# Designing a minibinder against Hcp

Hcp is the protein that forms the tube of the bacterial type VI secretion system. The site considered here spans several strands, their neighboring loops and a short helical stretch.

Target sequence: MSICDGASASELLVEYSDDPSLTWNSVSHTWVDVSGVNGMLDVTGGDKEAAMKRTFGGGVKAGVTGPGLQNVVLDVLFENDANSFLEFLTDTWDGTVDKCYFIRWSFNNGASGALRRTAKVVLLTNPHPGGDANSAEPVSKQLTHVVDGIINRDAVP

Starting binder, 71 residues: SEMPMRMLEFIMLLSEIMMRQMERYMEEQGEESEEIREMFMRQMMEQFQEQADNDPDFQAGFEMFLELLNQ

A model of the two together, with the target as the first chain:
């Protein structure tokens, strides 16, 4: 990647697969492009924390307690369509399909060779749209997902 | 119809996932400590409380979850 070609959020390809029984890199996944309804993808948590312990000698020891829990946060736009991404998320939340699913995101809009991440996730945030009927703002919701396992890395073939 | 129980089951699933993350972390560091367990549990409870503050159905399930932990 050249300095001039740095990645940006506007160039992110975001996809999902609703088959949590497959391994993350299975060729059997059917990936659905949801880039057009995701305004943001962020990875939060997993930061290591320092912990301080007082010792009997009167000193203080610093330690690293761990990276914390990892989440993937998506800002998902509401579409009035039974086949929308938000309706899929609502189905997983309501328990009509498996609660686990895969999210995959690729830099450079998924160009060949771009860095790519894949995570098995469980939706933590209630996706049912609510809101103020008097608001003029677009209907969207930030949906936090807990990562089950690790965030896997590869490159777009 | 049984939303609080479904939320309890969901919260239990989330807690299992988060515990697996904690166990992986301790294994990678080669260290098990009560301080690490307490910090992970605190982070988990804070995350659940934040969700409960924004979702009454989650709150109901979370209250049931807390009752189970206190037994």
């Amino acid at each position: 990647m050249s300095i001039c070609d740095g990645a940006s959020a506007s160039e992110l390809l975001v996809e999902y697969s609703d088959d949590p029984s497959l391994t993350w890199n299975s060729v059997s996944h059917t990936w659905v492009d949801v880039s057009g309804v995701n305004g943001m993808l962020d990875v939060t948590g997993g930061d290591k924390e320092a912990a301080m312990k007082r010792t009997f000698g009167g000193g203080v020891k610093a330690g690293v307690t761990g990276p914390g829990l990892q989440n993937v946060v998506l800002d998902v736009l509401f579409e009035n369509d039974a086949n929308s991404f938000l309706e899929f998320l609502t189905d997983t939340w309501d328990g009509t399909v498996d609660k686990c699913y895969f999210i995959r995101w690729s830099f450079n809009n998924g160009a060949s060779g771009a860095l790519r991440r894949t995570a098995k996730v469980v939706l933590l945030t209630n996706p049912h749209p609510g809101g103020d009927a008097n608001s003029a703002e677009p209907v969207s919701k930030q949906l936090t997902h807990v990562v089950d396992g690790i965030i896997n890395r590869d490159a777009v073939p | 119809s049984e939303m609080p129980m479904r939320m309890l089951e969901f919260i239990m699933l989330l807690s299992e996932i988060m515990m697996r993350q904690m166990e992986r972390y301790m294994e990678e560091q080669g260290e098990e400590s009560e301080e690490i367990r307490e910090m992970f549990m605190r982070q988990m409870m804070e995350q659940f409380q934040e969700q409960a503050d924004n979702d009454p159905d989650f709150q109901a399930g979370f209250e049931m979850f807390l009752e189970l932990l206190n037994q």

All structures here are computed, so every effect on binding is a prediction rather than a measurement. Each variant makes substitutions in the binder and is compared with the working design, the best so far.

## Helix 1 and its surroundings

What do R6H and F10M do together? Both lie in helix 1, with no contacts to assign because the starting binder has no reliable pose. Predicted binding is stronger, and this becomes the working design. H6 rests against target D94 and M10 against target W93. Flexible methionine may fit beside the tryptophan better than phenylalanine, though neither substitution is tested alone.

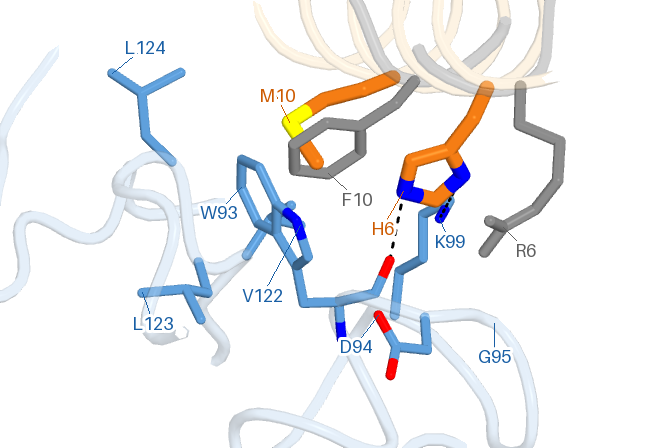
F10M and R6H near target W93 and D94, with old side chains gray, new ones orange and target residues blue. Dashes in these pictures mark polar contacts in a single prediction; the text goes by what most predictions agree on, which may be fewer bonds.

How do I17F and Y25H fare? In helix 1, I17 touches target D148 and Y25 touches target P67. The variant is expected to be a weaker binder. It has no dependable pose, leaving open whether added bulk at 17 or the smaller ring at 25 is responsible.

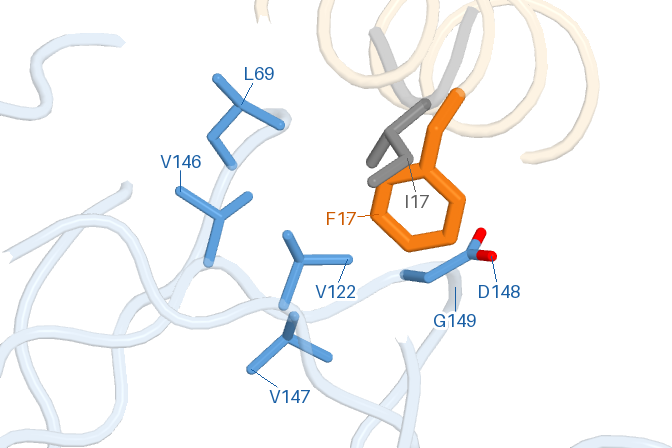
I17F, overlaid on the earlier design's pose, near target V122, V146 and D148.

What about I17L alone, at that same contact with target D148? Predicted binding is weaker, and the binder's placement becomes uncertain. Leucine matches isoleucine in size but branches farther from the backbone, which suggests that shape matters here.

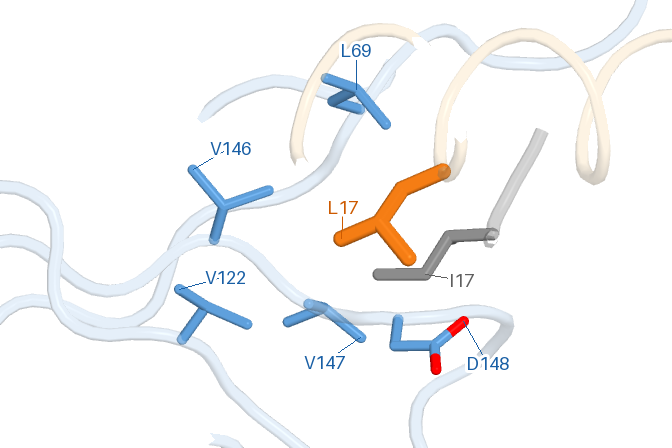
I17L beside target V122, V146 and D148.

What happens when I17L is paired with Q43R? I17 meets target D148, while Q43 in helix 2 only grazes the target's G66–G68 loop. The pair is predicted to destabilize the complex. No clear pose emerges, so arginine evidently fails to compensate for the leucine.

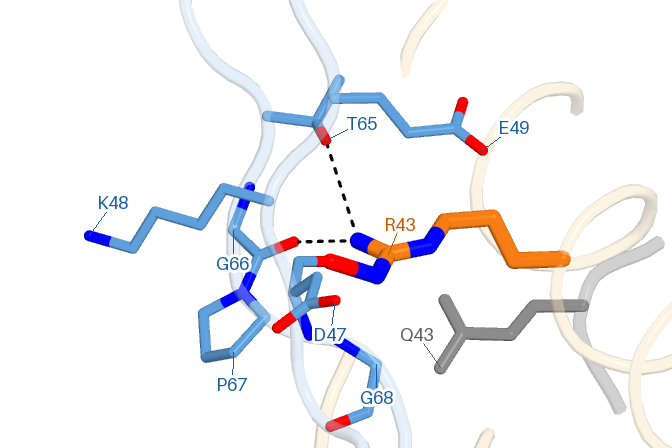
Q43R beside target G66, P67 and G68.

How does L14I compare, given that L14 in helix 1 lies against target V146? Predicted binding is essentially unchanged, and L14 stays. Isoleucine keeps the contact, probably because either aliphatic side chain suits valine. Hydrogen bonds appear from binder Q21 to the target's G149 backbone and from binder D55 to target N126, without evident benefit.

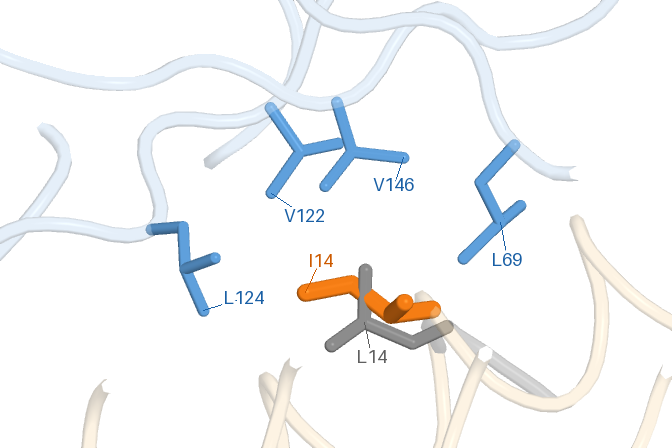
L14I near target V122, L124 and V146.

What follows from L13F with I17Y? L13 in helix 1 touches target K99 and V122, and I17 touches target D148. This variant is expected to be a much weaker binder. Its position on the target is unresolved; aromatic rings a helical turn apart may crowd the surface.

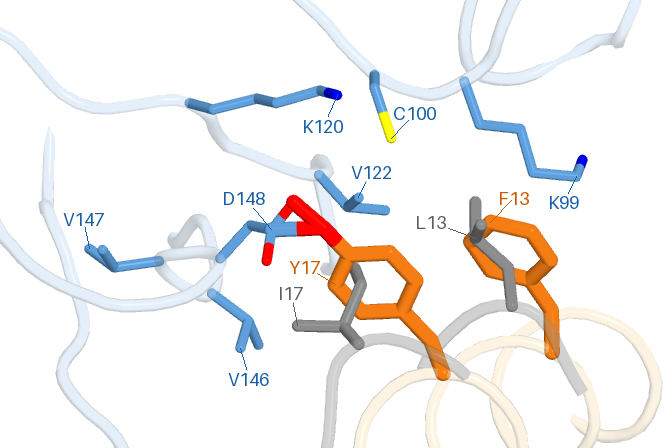
L13F and I17Y near target K99, V122 and D148.

And L14F with I17T, replacing the side chains against target V146 and D148? Predicted binding is far weaker, again without a trustworthy pose. Phenylalanine adds bulk, while threonine keeps isoleucine's branching but is smaller and polar. Either could spoil the fit.

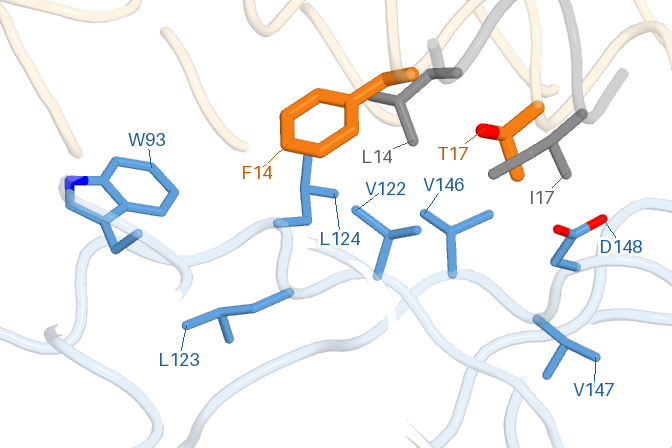
L14F and I17T near target V122, V146 and D148.

## Around target W93 and the adjacent strands

What does M10R do where methionine rests on target W93? It is predicted to stabilize the complex greatly and is carried forward. R10 packs against target W93 and K99 and hydrogen-bonds to the backbone of target T92 and L123. Binder L14 also gains target V122 and L124, and binder M18 reaches target V146. Arginine's long stem probably preserves the packing while its tip anchors the helix to backbone carbonyls.

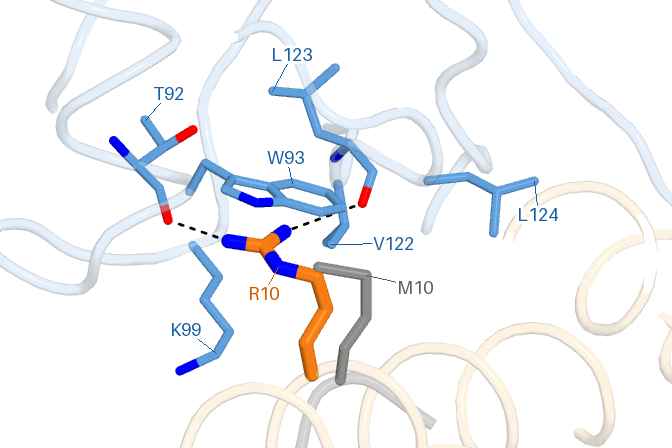
M10R among target T92, W93, K99 and L123.

How do H6D and L14N fare? H6 now hydrogen-bonds to the backbone of target W93 and G95 and touches D94 and G95; L14 covers target V122, L124 and V146. Predicted binding is much weaker. D6 has no lasting contact, perhaps repelled by target D94. N14 bonds to the target's L123 backbone and touches L124 but loses the valines. New contacts from binder R10, I17 and Q51 apparently cannot compensate.

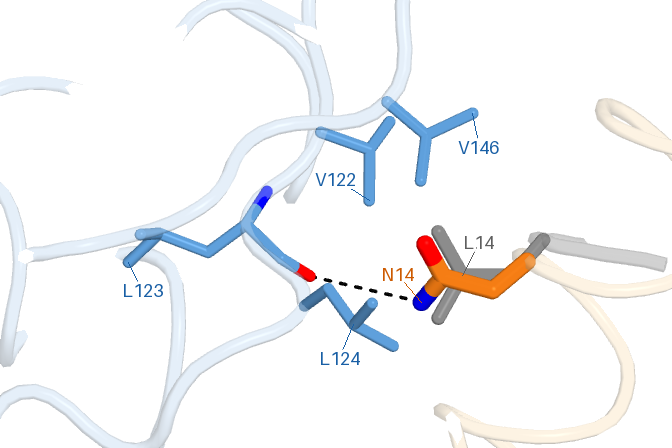
L14N beside target V122, L123, L124 and V146.

What is the effect of Q21N? Q21 in helix 1 lies against target L69 and Q70 and hydrogen-bonds to the backbone of Q70 and V147. The variant is expected to be a weaker binder. N21 bonds to the backbone of target V147 and G149, and binder R10 gains a bond to target W93. Asparagine seems too short to keep the L69 and Q70 contacts.

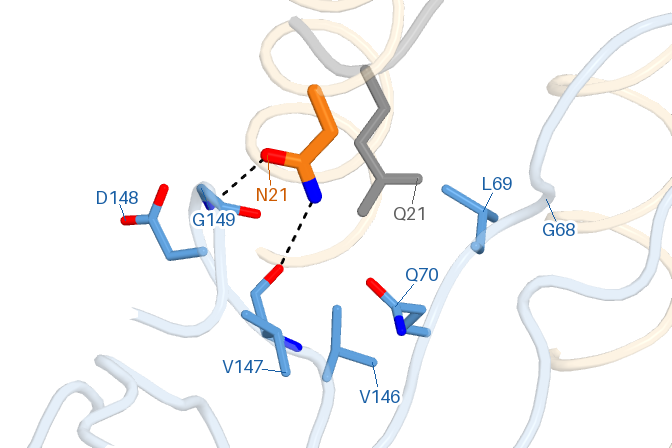
Q21N near target L69, Q70, V147 and G149.

What about E9M with I17L? E9 in helix 1 brushes target K99, and I17 now touches both target V122 and D148. The pair is predicted to destabilize the complex substantially, leaving no reliable pose. Leucine may again fit poorly, and losing a negative charge near the lysine could add to the cost.

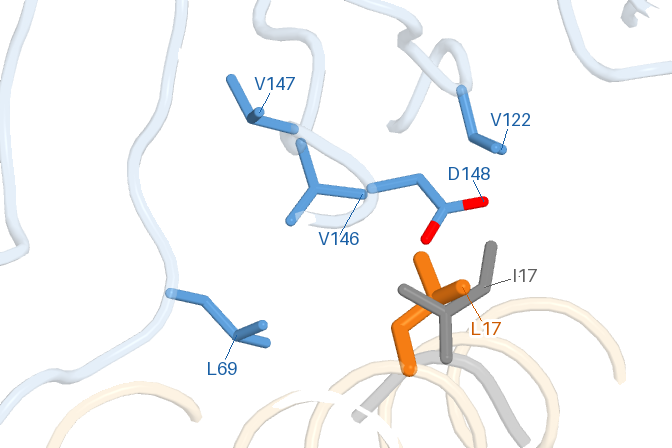
I17L near target V122, V146 and D148.

How do I17Q and F40L compare? I17 meets target V122 and D148, while F40 in helix 2 meets target L69. Predicted binding is far weaker. Both replacements keep those partners, and binder Q21 and M22 gain contacts, but binder H6, Q43 and Q47 lose their packing on target D94, L69 and L124, respectively. A polar residue at 17 or a smaller one at 40 may shift how the helices sit.

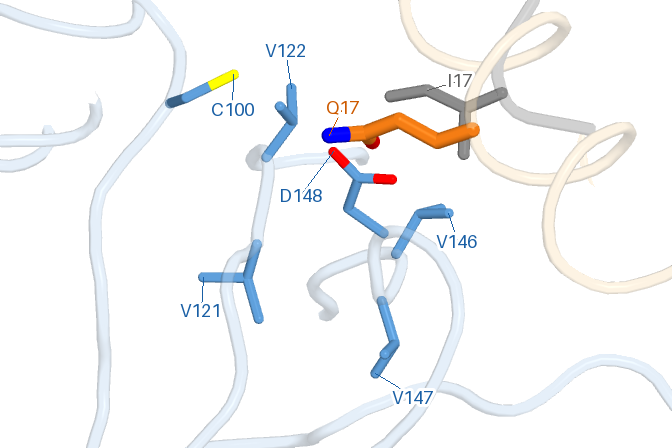
I17Q beside target V122 and D148.

## The start of helix 1 and the neighboring helices

What do M3R and H6R do? M3 in helix 1 has no persistent target contact, while H6 engages target W93, D94 and G95. The variant is expected to be a stronger binder and becomes the working design. R3 also stays clear of the target. R6, the starting residue restored, touches target D94 and bonds to its backbone. Positive charge near that aspartate may help, but the contacts alone do not explain the gain or apportion it.

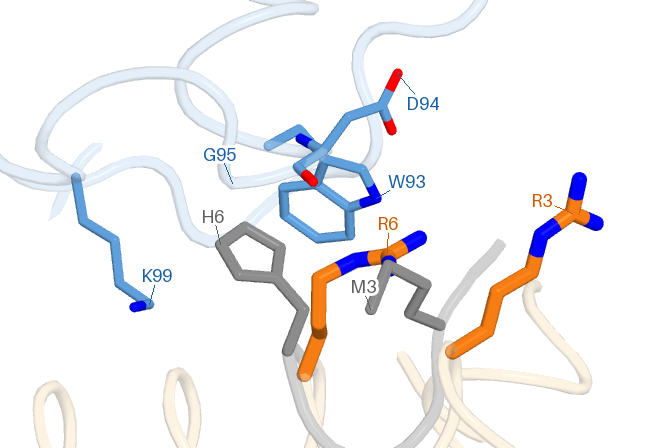
M3R and H6R near target W93, D94 and G95.

What happens with F58I, in helix 3, where the ring touches target W93 and L124? Predicted binding is much weaker. I58 retains only W93, suggesting that the larger aromatic side chain is needed to span this hydrophobic patch.

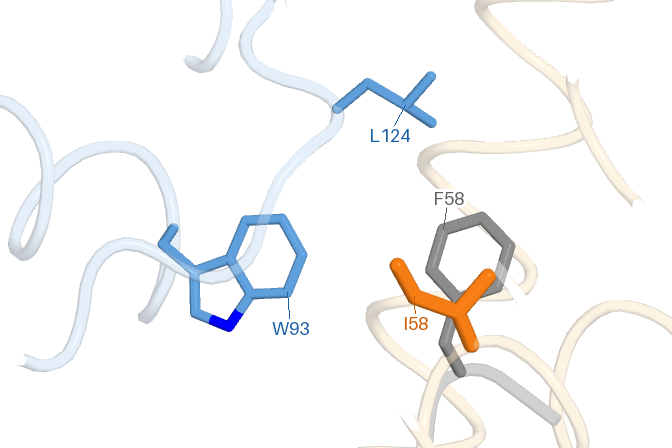
F58I beside target W93 and L124.

And M7E with M39A? M7 in helix 1 lies on target W93, and M39 in helix 2 on target P67. Together they are predicted to destabilize the complex greatly. E7 only skims W93, and A39 makes no steady contact. Binder R6 loses its packing on target D94, while binder R10 trades its bonds to target T92 and L123 for the W93 backbone. Lost hydrophobic packing at either position plausibly unsettles the interface.

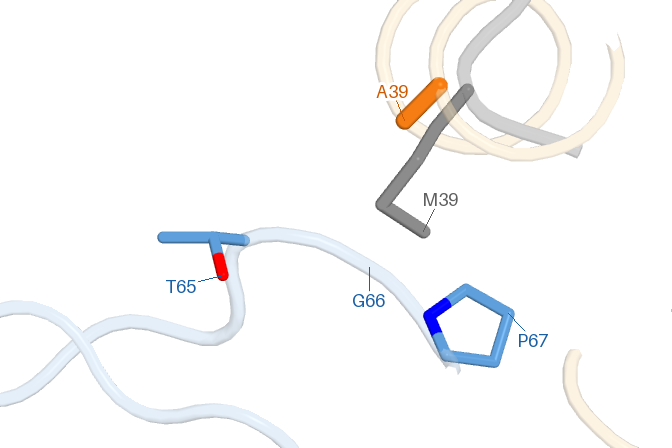
M39A beside target T65, G66 and P67.

How do Q21R and E35I fare? Q21 links target L69, Q70 and V147, while E35 in helix 2 grazes target K53. The variant is expected to be a far weaker binder. R21 still touches L69 and Q70, but its backbone partner becomes target G68; I35 has no lasting contact. Binder E9 gains a salt bridge to target K99, yet binder L14, M18 and F40 lose hydrophobic contacts. Arginine may be too long here, though its effect is not isolated.

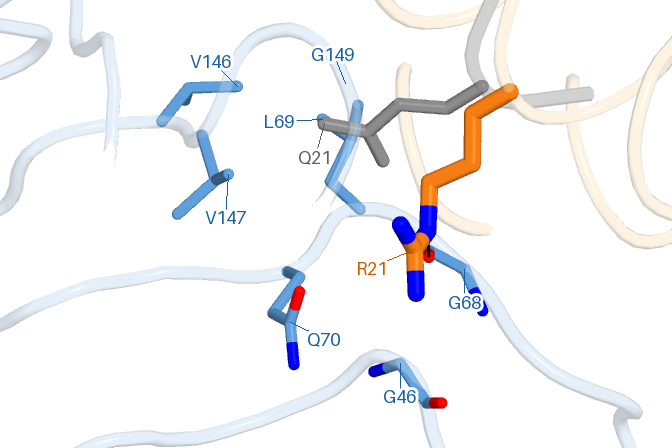
Q21R near target G68, L69, Q70 and V147.

What does Q51E change, where Q51 in helix 2 rests on target L124 and T125? Predicted binding is about the same, and Q51 is retained. E51 keeps both contacts and adds a hydrogen bond to T125, whose benefit may be offset by partly shielding a charge from water.

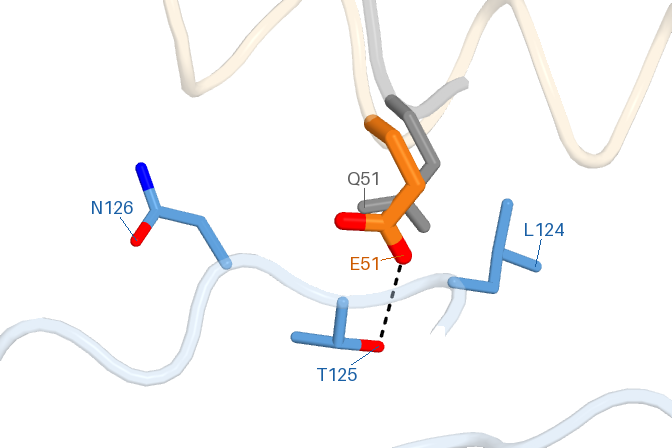
Q51E beside target L124, T125 and N126.

What about M7F with I17K? M7 touches target W93, and I17 touches target V122 and D148. Predicted binding is much weaker, with no dependable pose. Lysine could in principle pair with D148 but may suit V122 poorly, and phenylalanine may crowd W93.

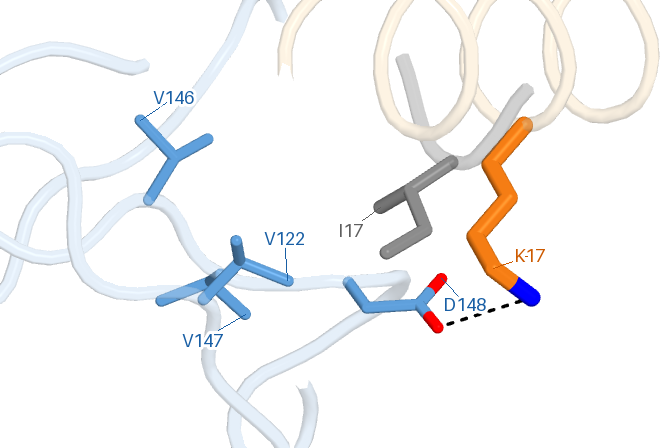
I17K near target V122, V146 and D148.

## What the Hcp surface asks of a binder

The best design overall comes from the M3R and H6R variant and differs from the start only by M3R and F10R. It has a well-defined modeled interface and is expected to be a far stronger binder than the start.

Final sequence: SERPMRMLERIMLLSEIMMRQMERYMEEQGEESEEIREMFMRQMMEQFQEQADNDPDFQAGFEMFLELLNQ

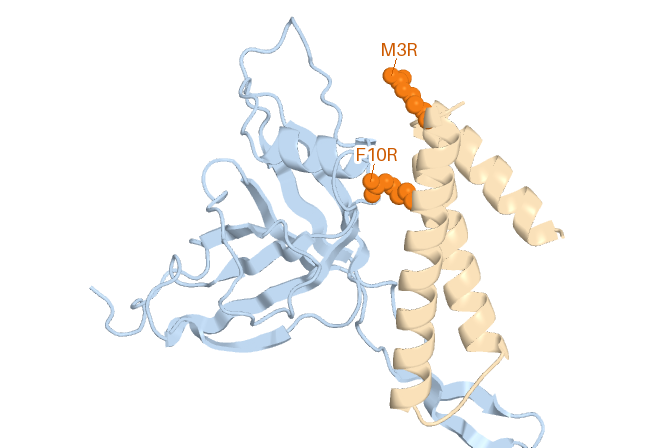
The final complex, with the target pale blue, the binder pale orange and side chains that differ from the start as orange spheres.

The predictions favor arginine at binder position 10, packing on target W93 and bonding to the T92 and L123 backbone. Around it they favor hydrophobic side chains: M7 and aromatic F58 on target W93, and L13, L14, I17 and M18 across target V122, L124 and V146. Position 14 tolerated isoleucine in an earlier design, whereas every variant replacing I17 is predicted to bind more weakly.

Glutamine at binder position 21 appears to have the length to reach both target Q70 and V147. In the final model, binder Y25, M39 and F40 cover target P67, while binder R6 meets target D94 and binder R20 forms a salt bridge with target D148.

The predictions argue against shortening Q21, shrinking F58 or reshaping I17. Less certainly, because those substitutions come in pairs, they disfavor acidic residues at 6 and 7 and polar or bulky ones along the hydrophobic face of helix 1. An extra hydrogen bond alone does not guarantee stronger predicted binding.